Side-chain changes in a nanobody against a bacterial DUF1428 domain-containing protein

The site on this bacterial DUF1428 domain-containing protein posed a mixed chemical problem: hydrophobic side chains lay beside charged groups and exposed backbone. A binder had to bury the greasy parts without leaving polar atoms short of partners. All structures and binding outcomes here were computed, and none came from an assay.

Target sequence: MVIVDITVVPVSTERKAAYLDFSKRMAEVYRDHGAISVVDYWQSSDAADQGDFHADGASYESGELKSIAELAGTNAEESVVVTVTTWPSREARDRGTAAVTSDPRVLETLDEDPVFDGGRVIGDSFEIAMSVQQEE

Starting nanobody (VHH): QLQLVESGGGLVQAGGSMRLSCAASGFALIVVMGWHRQAPGKQRELVAKIFDDDTGYDDSVKGRFTISRDNTKNTVYLQMNSLKVEDTAVYYCAALALSAVRIATYWGQGTQVTVSS

In silico complex, binder last:
């Protein structure tokens, strides 16, 4: 059964290039240890109005509509990043994440300026329940 | 709740000694721990790190500073001897750890170390 790890984290908007460089290097490590794919989704600047995600004509109180920014706890200088890591099985995921923790490429990142705070990461593991794709 | 809590900072005279502690809680797996420092007007820099029994030090502190770890308590220590005025900085505990299914670097809030002549 394919397992998908999904994480949500605030990242300083002005540090996007540095974050993507770090994320690409880490994605290579995850791939080398058995991940099928690693995808970053950067919060779109066009998706600011939470009304787009709720029924037309509904009445909402102030603060009633939840946003991914509220969930992540971002401020005005930050963007939400969602990372999706796909594994072929739970067993492969468990072995792969353990192997990542001992990879020299990961261990050396302690020396770098951090691009996000690990303490602000929210995440969990998921199974694919339904998938429909358009072919083109 | 994920936390790194530093203690042991303060004022010390040049040539003196001081020991910093950092206790980690709430982490599923801590891989590497270390100390960074940031002096006034300077960039934050790595001071010392420990992975298993392997240690690494910045050249400016080799022979004077010793990092150690108590794995039973997820606690790291920095013993600082022969302190110099240029060691004055905010010292930050850092951990490379697995939490919420993602490996990342985590930081404490820092502790001030001031070395007076």
């Amino acid at each position: 059964m394919v397992i998908v790890d999904i994480t949500v984290v605030p990242v300083s908007t002005e540090r996007k290039a540095a974050y993507l460089d770090f994320s690409k290097r880490m994605a290579e490590v995850y791939r080398d240890h058995g991940a099928i794919s690693v995808v970053d989704y950067w919060q779109s600047s066009d998706a600011a109005d939470q009304g787009d995600f709720h029924a037309d004509g509904a009445s909402y109180e102030s603060g009633e509509l939840k946003s991914i920014a509220e969930l992540a706890g971002t401020n005005a200088e930050e963007s939400v990043v969602v990372t999706v890591t796909t594994w072929p099985s739970r067993e492969a995921r468990d072995r792969g994440t353990a192997a990542v923790t001992s990879d020299p490429r990961v261990l050396e990142t302690l020396d770098e300026d951090p691009v996000f705070d690990g303490g602000r990461v929210i995440g969990d593991s998921f199974e694919i329940a339904m998938s429909v794709q358009q072919e083109e | 709740q994920l936390q790194l809590v530093e203690s042991g900072g303060g004022l010390v005279q040049a040539g003196g000694s001081m020991r910093l502690s950092c206790a980690a809680s709430g982490f599923a797996l801590i891989v590497v721990m270390g100390w960074h420092r940031q002096a006034p007007g300077k960039q934050r820099e790595l001071v010392a790190k420990i992975f298993d029994d392997d240690t690494g030090y910045d050249d400016s502190v080799k022979g004077r500073f010793t990092i150690s770890r108590d794995n039973t308590k997820n606690t790291v220590y920095l013993q600082m001897n022969s302190l110099k005025v240029e060691d004055t900085a905010v010292y930050y505990c850092a951990a490379l750890a697995l939490s919420a299914v993602r490996i990342a670097t985590y930081w404490g809030q820092g502790t001030q170390v001031t070395v007076s002549s």

Numbering is sequential along each chain and follows no antibody scheme. The baseline means the best design up to that point.

The first mutant carried V101L in the binder's CDR3. The starting design could not be placed reliably on the target, so Val101 had no assignable contacts. The mutant's predicted grip neither tightened nor loosened. Its placement was also uncertain, and the start remained the baseline.

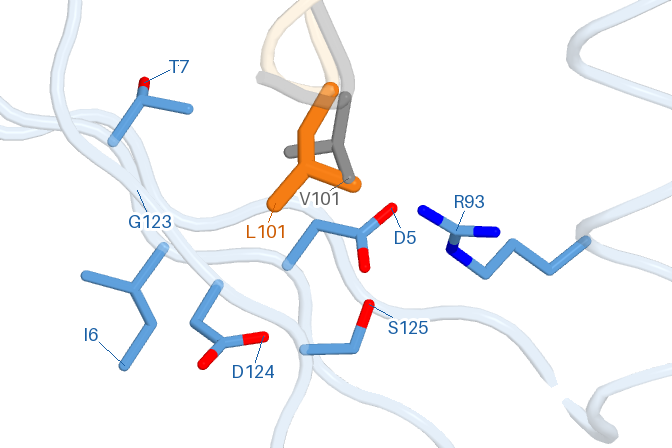
V101L near target Asp5, Gly123 and Asp124, with the old side chain gray, the new one orange and target residues blue. Here and below, any dashes link polar atoms that lie close in one sampled model; the text goes by what most predictions agree on, which may be fewer bonds.

V101E put a negative charge at the same position. Once it was made, the modelled interaction stayed about as it was in the baseline. Again no dependable binding geometry emerged to interpret, and valine stayed.

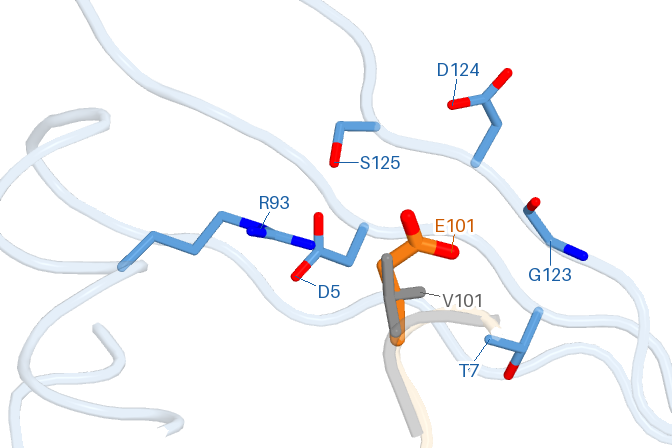
V101E near target Asp5, Arg93 and Asp124.

The next mutant combined V32G in CDR1 with Y106N in CDR3, shrinking two residues whose contacts were likewise unknown. Predicted binding improved, and the pair entered the baseline. The nanobody now took a defined position, with Gly32 grazing target Leu110 and Asn106 resting on target Gly118 while hydrogen bonding to the Gly119 backbone. Less bulk or the new bond may have helped, but neither mutation could be credited alone.

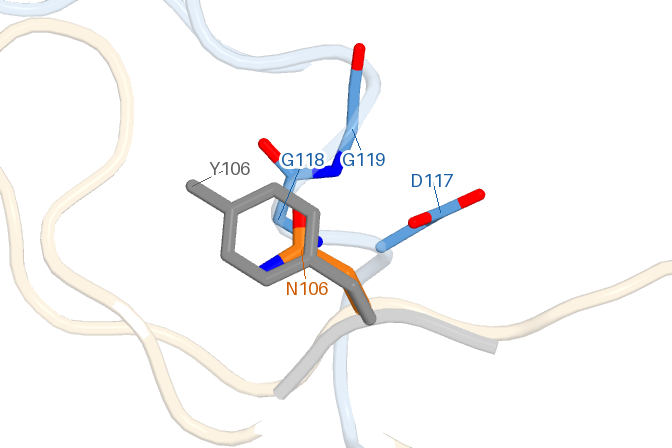
Y106N near target Asp117, Gly118 and Gly119.

L96Y replaced a CDR3 leucine that lay against Val106 and Leu107 on a target helix. Computed binding after this mutation was greatly reduced. The complex lost its defined arrangement, suggesting that the rigid aromatic ring was too large for the space.

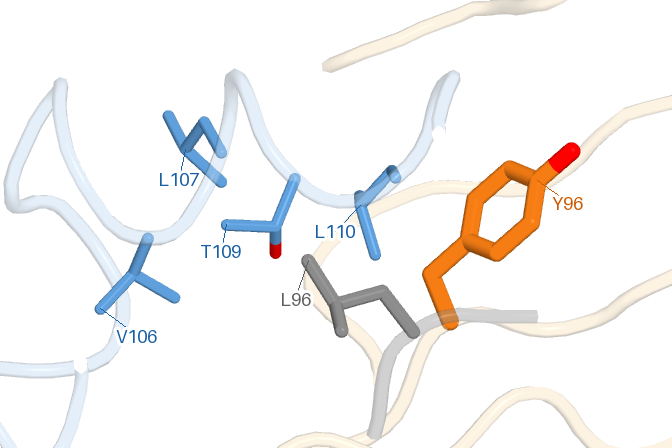
L96Y near target Val106, Leu107 and Leu110.

V31L lengthened a CDR1 side chain that touched target Thr101. Against the baseline, it was predicted to make a far better binder, and it was carried forward. Leu31 still met Thr101, while binder Leu96, Ser99 and Ile103 gained contacts with target Leu110, Gly118 and Met26, respectively. The extra carbon may have helped the neighbouring CDR3 settle onto the target.

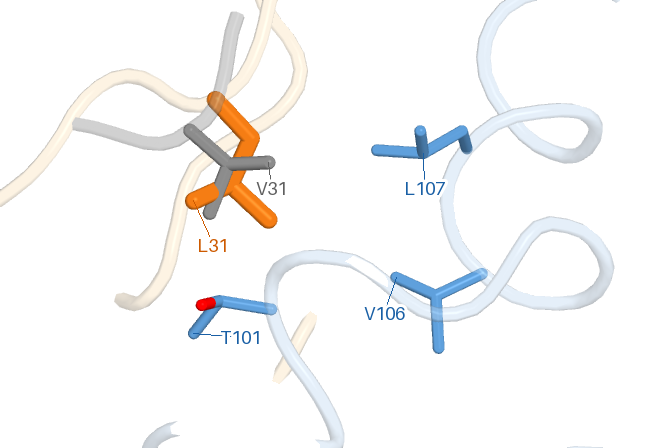
V31L near target Thr101, Val106 and Leu107.

K49M removed the charge from a CDR2 lysine that formed a salt bridge with target Asp111. The modelled grip loosened sharply. Met49 only brushed target Leu110, and binder Asn106 lost the hydrogen bond it had by then formed with target Asp117. Methionine has much of lysine's reach, so the missing charge was the likely cause.

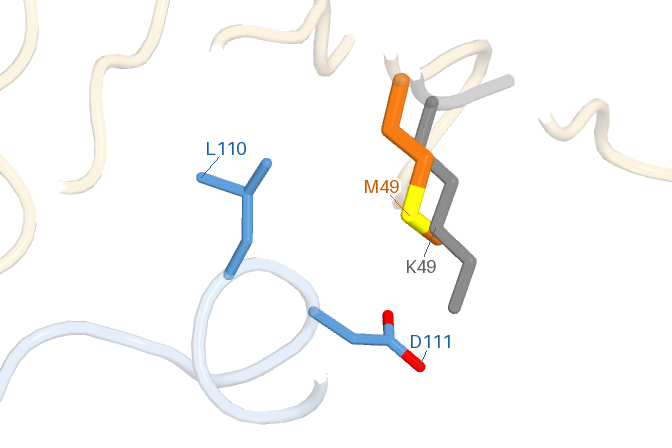
K49M near target Leu110 and Asp111.

N106L exchanged that CDR3 asparagine, the partner of target Asp117, for a nonpolar residue of similar size. Once it was made, the predicted interaction was undermined. Leucine kept only marginal contact with Asp117, probably because a hydrocarbon offers a carboxylate no hydrogen bond.

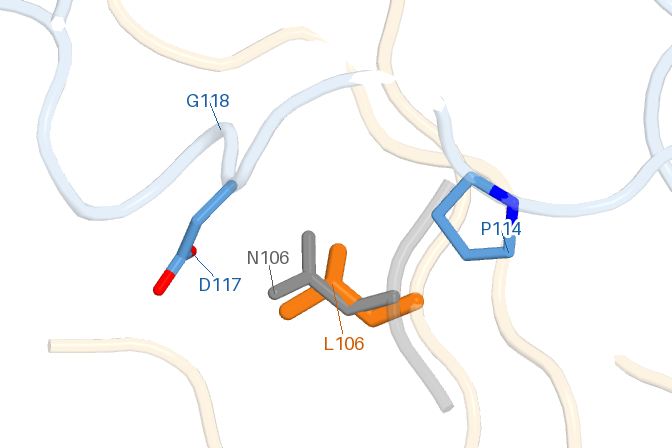
N106L near target Pro114, Asp117 and Gly118.

L98G removed a CDR3 side chain that rested on target Thr101. For this mutant, binding was expected to deteriorate. Gly98 made no lasting contact, and the interface shifted: binder Ala100 left target Val121 for Tyr30 and Thr97, and binder Leu31 reached target Leu107, while binder Ser99 and Ile103 lost target Gly118 and Met26. Lost packing and a floppier loop plausibly outweighed the gains.

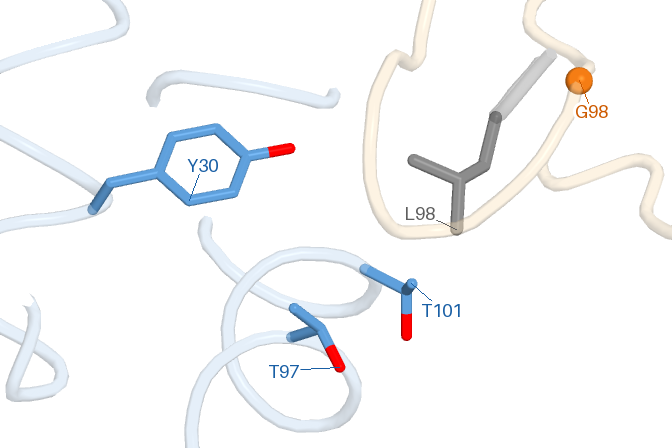
L98G near target Tyr30, Thr97 and Thr101.

N106R replaced the asparagine bonded to target Asp117 with a long, positively charged residue. Predicted binding afterwards was much reduced, even though Arg106 formed a salt bridge with Asp117. That contact did not explain the loss, though the position may need a compact side chain as well as a polar one.

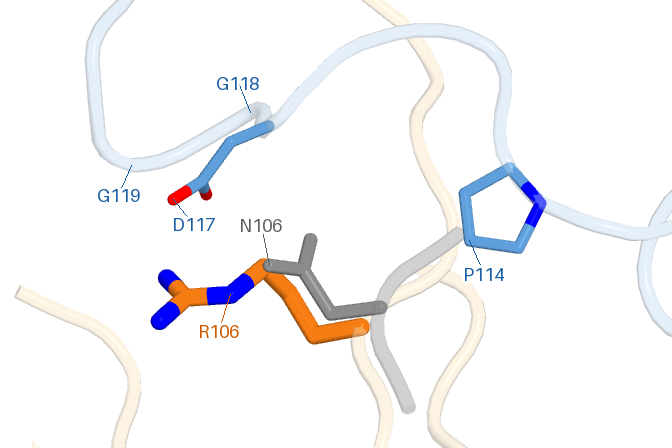
N106R near target Pro114, Asp117 and Gly119.

I103M altered a CDR3 residue nestled among target Met26, Val100 and Val106. It was predicted to leave a far poorer binder than the baseline. Methionine retained only the Val106 contact, suggesting that its flexible, unbranched chain filled this hydrophobic patch less well.

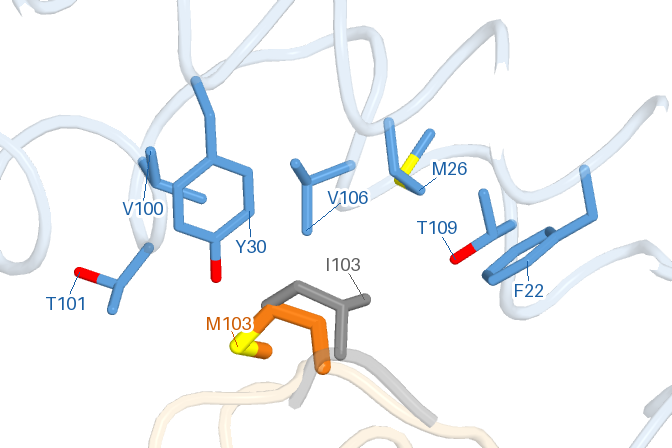
I103M near target Met26, Val100 and Val106.

L96N put an amide where the CDR3 leucine covered target Val106, Leu107 and Leu110. The computed grip loosened. Asn96 still touched Leu110 and hydrogen bonded to target Thr109 and the Val106 backbone, but it lost Leu107, and binder Phe51 parted from Leu110. The new bonds, along with contacts gained elsewhere, apparently did not repay the lost hydrophobic packing.

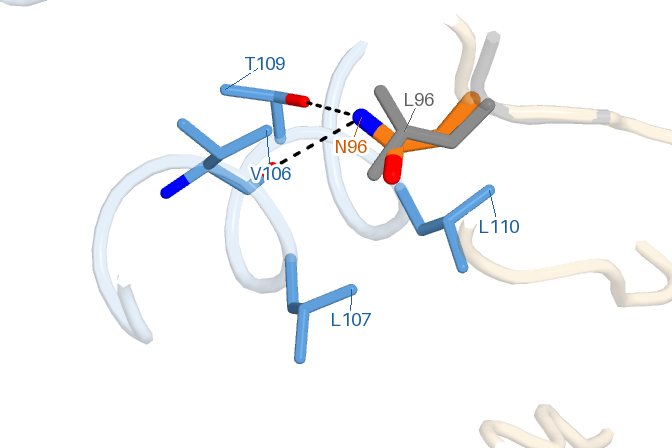
L96N near target Val106, Leu107, Thr109 and Leu110.

A100N enlarged a CDR3 alanine that sat against target Val121. Once it was made, the modelled interaction was strengthened, and this mutant became the baseline. Asn100 hydrogen bonded to the Val121 backbone. Among other shifts, binder Leu31 gained target Leu107, and the backbone of binder Val101 lost its bond to target Tyr30. Pairing a short amide with available target backbone was a likely source of the gain.

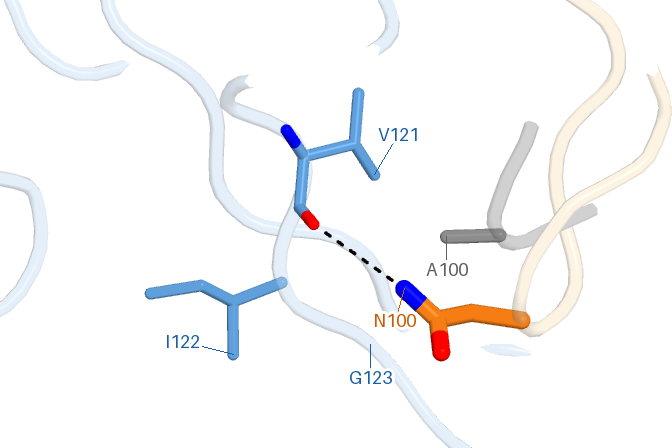
A100N near target Val121, Ile122 and Gly123.

F51V in CDR2 came together with A95W in CDR3. Phe51 had covered target Leu107 and Leu110, while Ala95 just reached Leu110. For this mutant, predicted binding deteriorated severely. Val51 kept only Leu107, Trp95 made little more of Leu110 than alanine had, and several surrounding contacts were rearranged. Losing the phenyl ring, accommodating the tryptophan, or both could have been responsible.

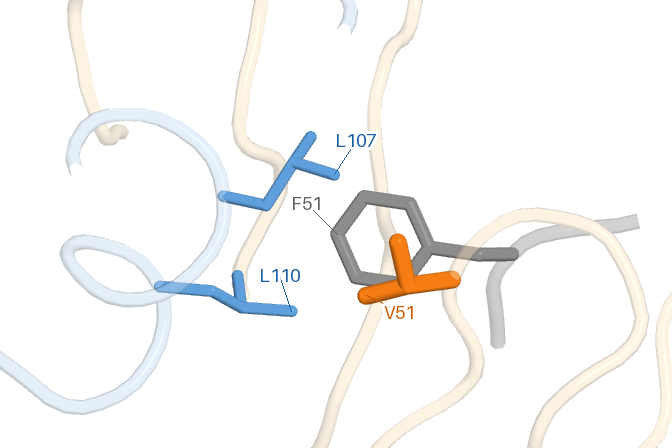
F51V near target Leu107 and Leu110.

L96M and V101R were combined in CDR3, where Leu96 met target Val106, Leu107 and Leu110, and Val101 lay on the target strand residues Asp5, Gly123 and Asp124. Computed binding after the pair was greatly reduced. Met96 kept leucine's partners, while Arg101 formed a salt bridge with Asp5 and a backbone hydrogen bond to target Tyr30 but came close to target Arg93. Repulsion between the arginines was plausible, although a cost from methionine could not be excluded.

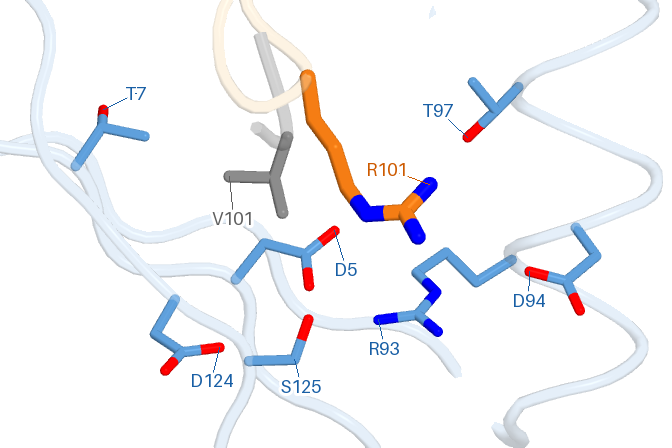
V101R near target Asp5, Arg93 and Asp124.

G32F added a ring to the CDR1 glycine that skimmed target Leu110. Against the baseline, it was predicted to give a far poorer binder. No reliable placement remained, as had been true of the designs with valine here, which suggested that there was little room for a side chain.

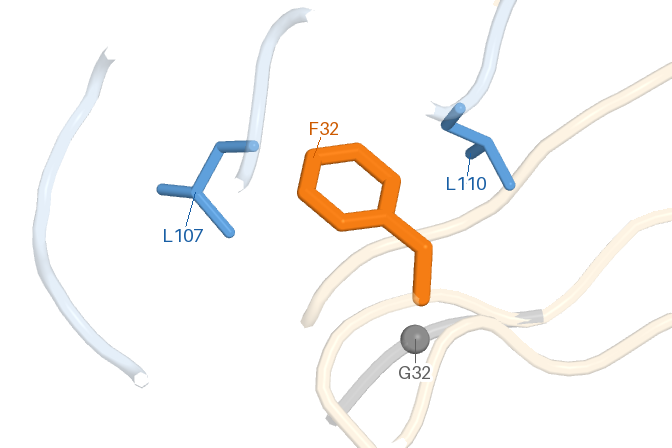
G32F near target Leu107 and Leu110.

The best design overall was the A100N mutant, which also carried V31L, V32G and Y106N. It was predicted to bind far better than the start, with a confidently modelled interface.

Final sequence: QLQLVESGGGLVQAGGSMRLSCAASGFALILGMGWHRQAPGKQRELVAKIFDDDTGYDDSVKGRFTISRDNTKNTVYLQMNSLKVEDTAVYYCAALALSNVRIATNWGQGTQVTVSS

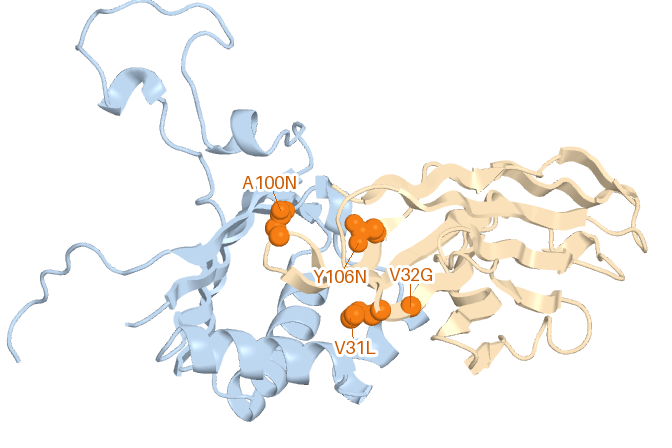
The whole final complex, with the target pale blue, the binder pale orange and the side chains that differ from the start as orange spheres.

The predictions favored a binder that covered the target's helical surface from Val100 to Leu110 with well-fitted hydrophobic side chains: leucine at binder positions 31, 96 and 98, isoleucine at 103 and probably phenylalanine at 51, with glycine leaving room at 32. They favored lysine at 49 opposite target Asp111, and short amides at 100 and 106 facing the target stretch from Asp117 to Val121. In the final model, binder Val101 lay on the target strands, binder Arg102 hydrogen bonded to target Thr7, Tyr19 and Thr83, and the binder's framework residues His36, Arg44 and Trp107 gathered around target Pro114, although of these only Val101 was varied.

The predictions disfavored aromatic bulk at binder positions 32 and 96, a polar residue at 96, glycine at 98, methionine at 103, and nonpolar replacements at 49 or 106. They also gave no support to adding arginine at 101 or 106 for the sake of a salt bridge, since both mutants that gained one fared far worse.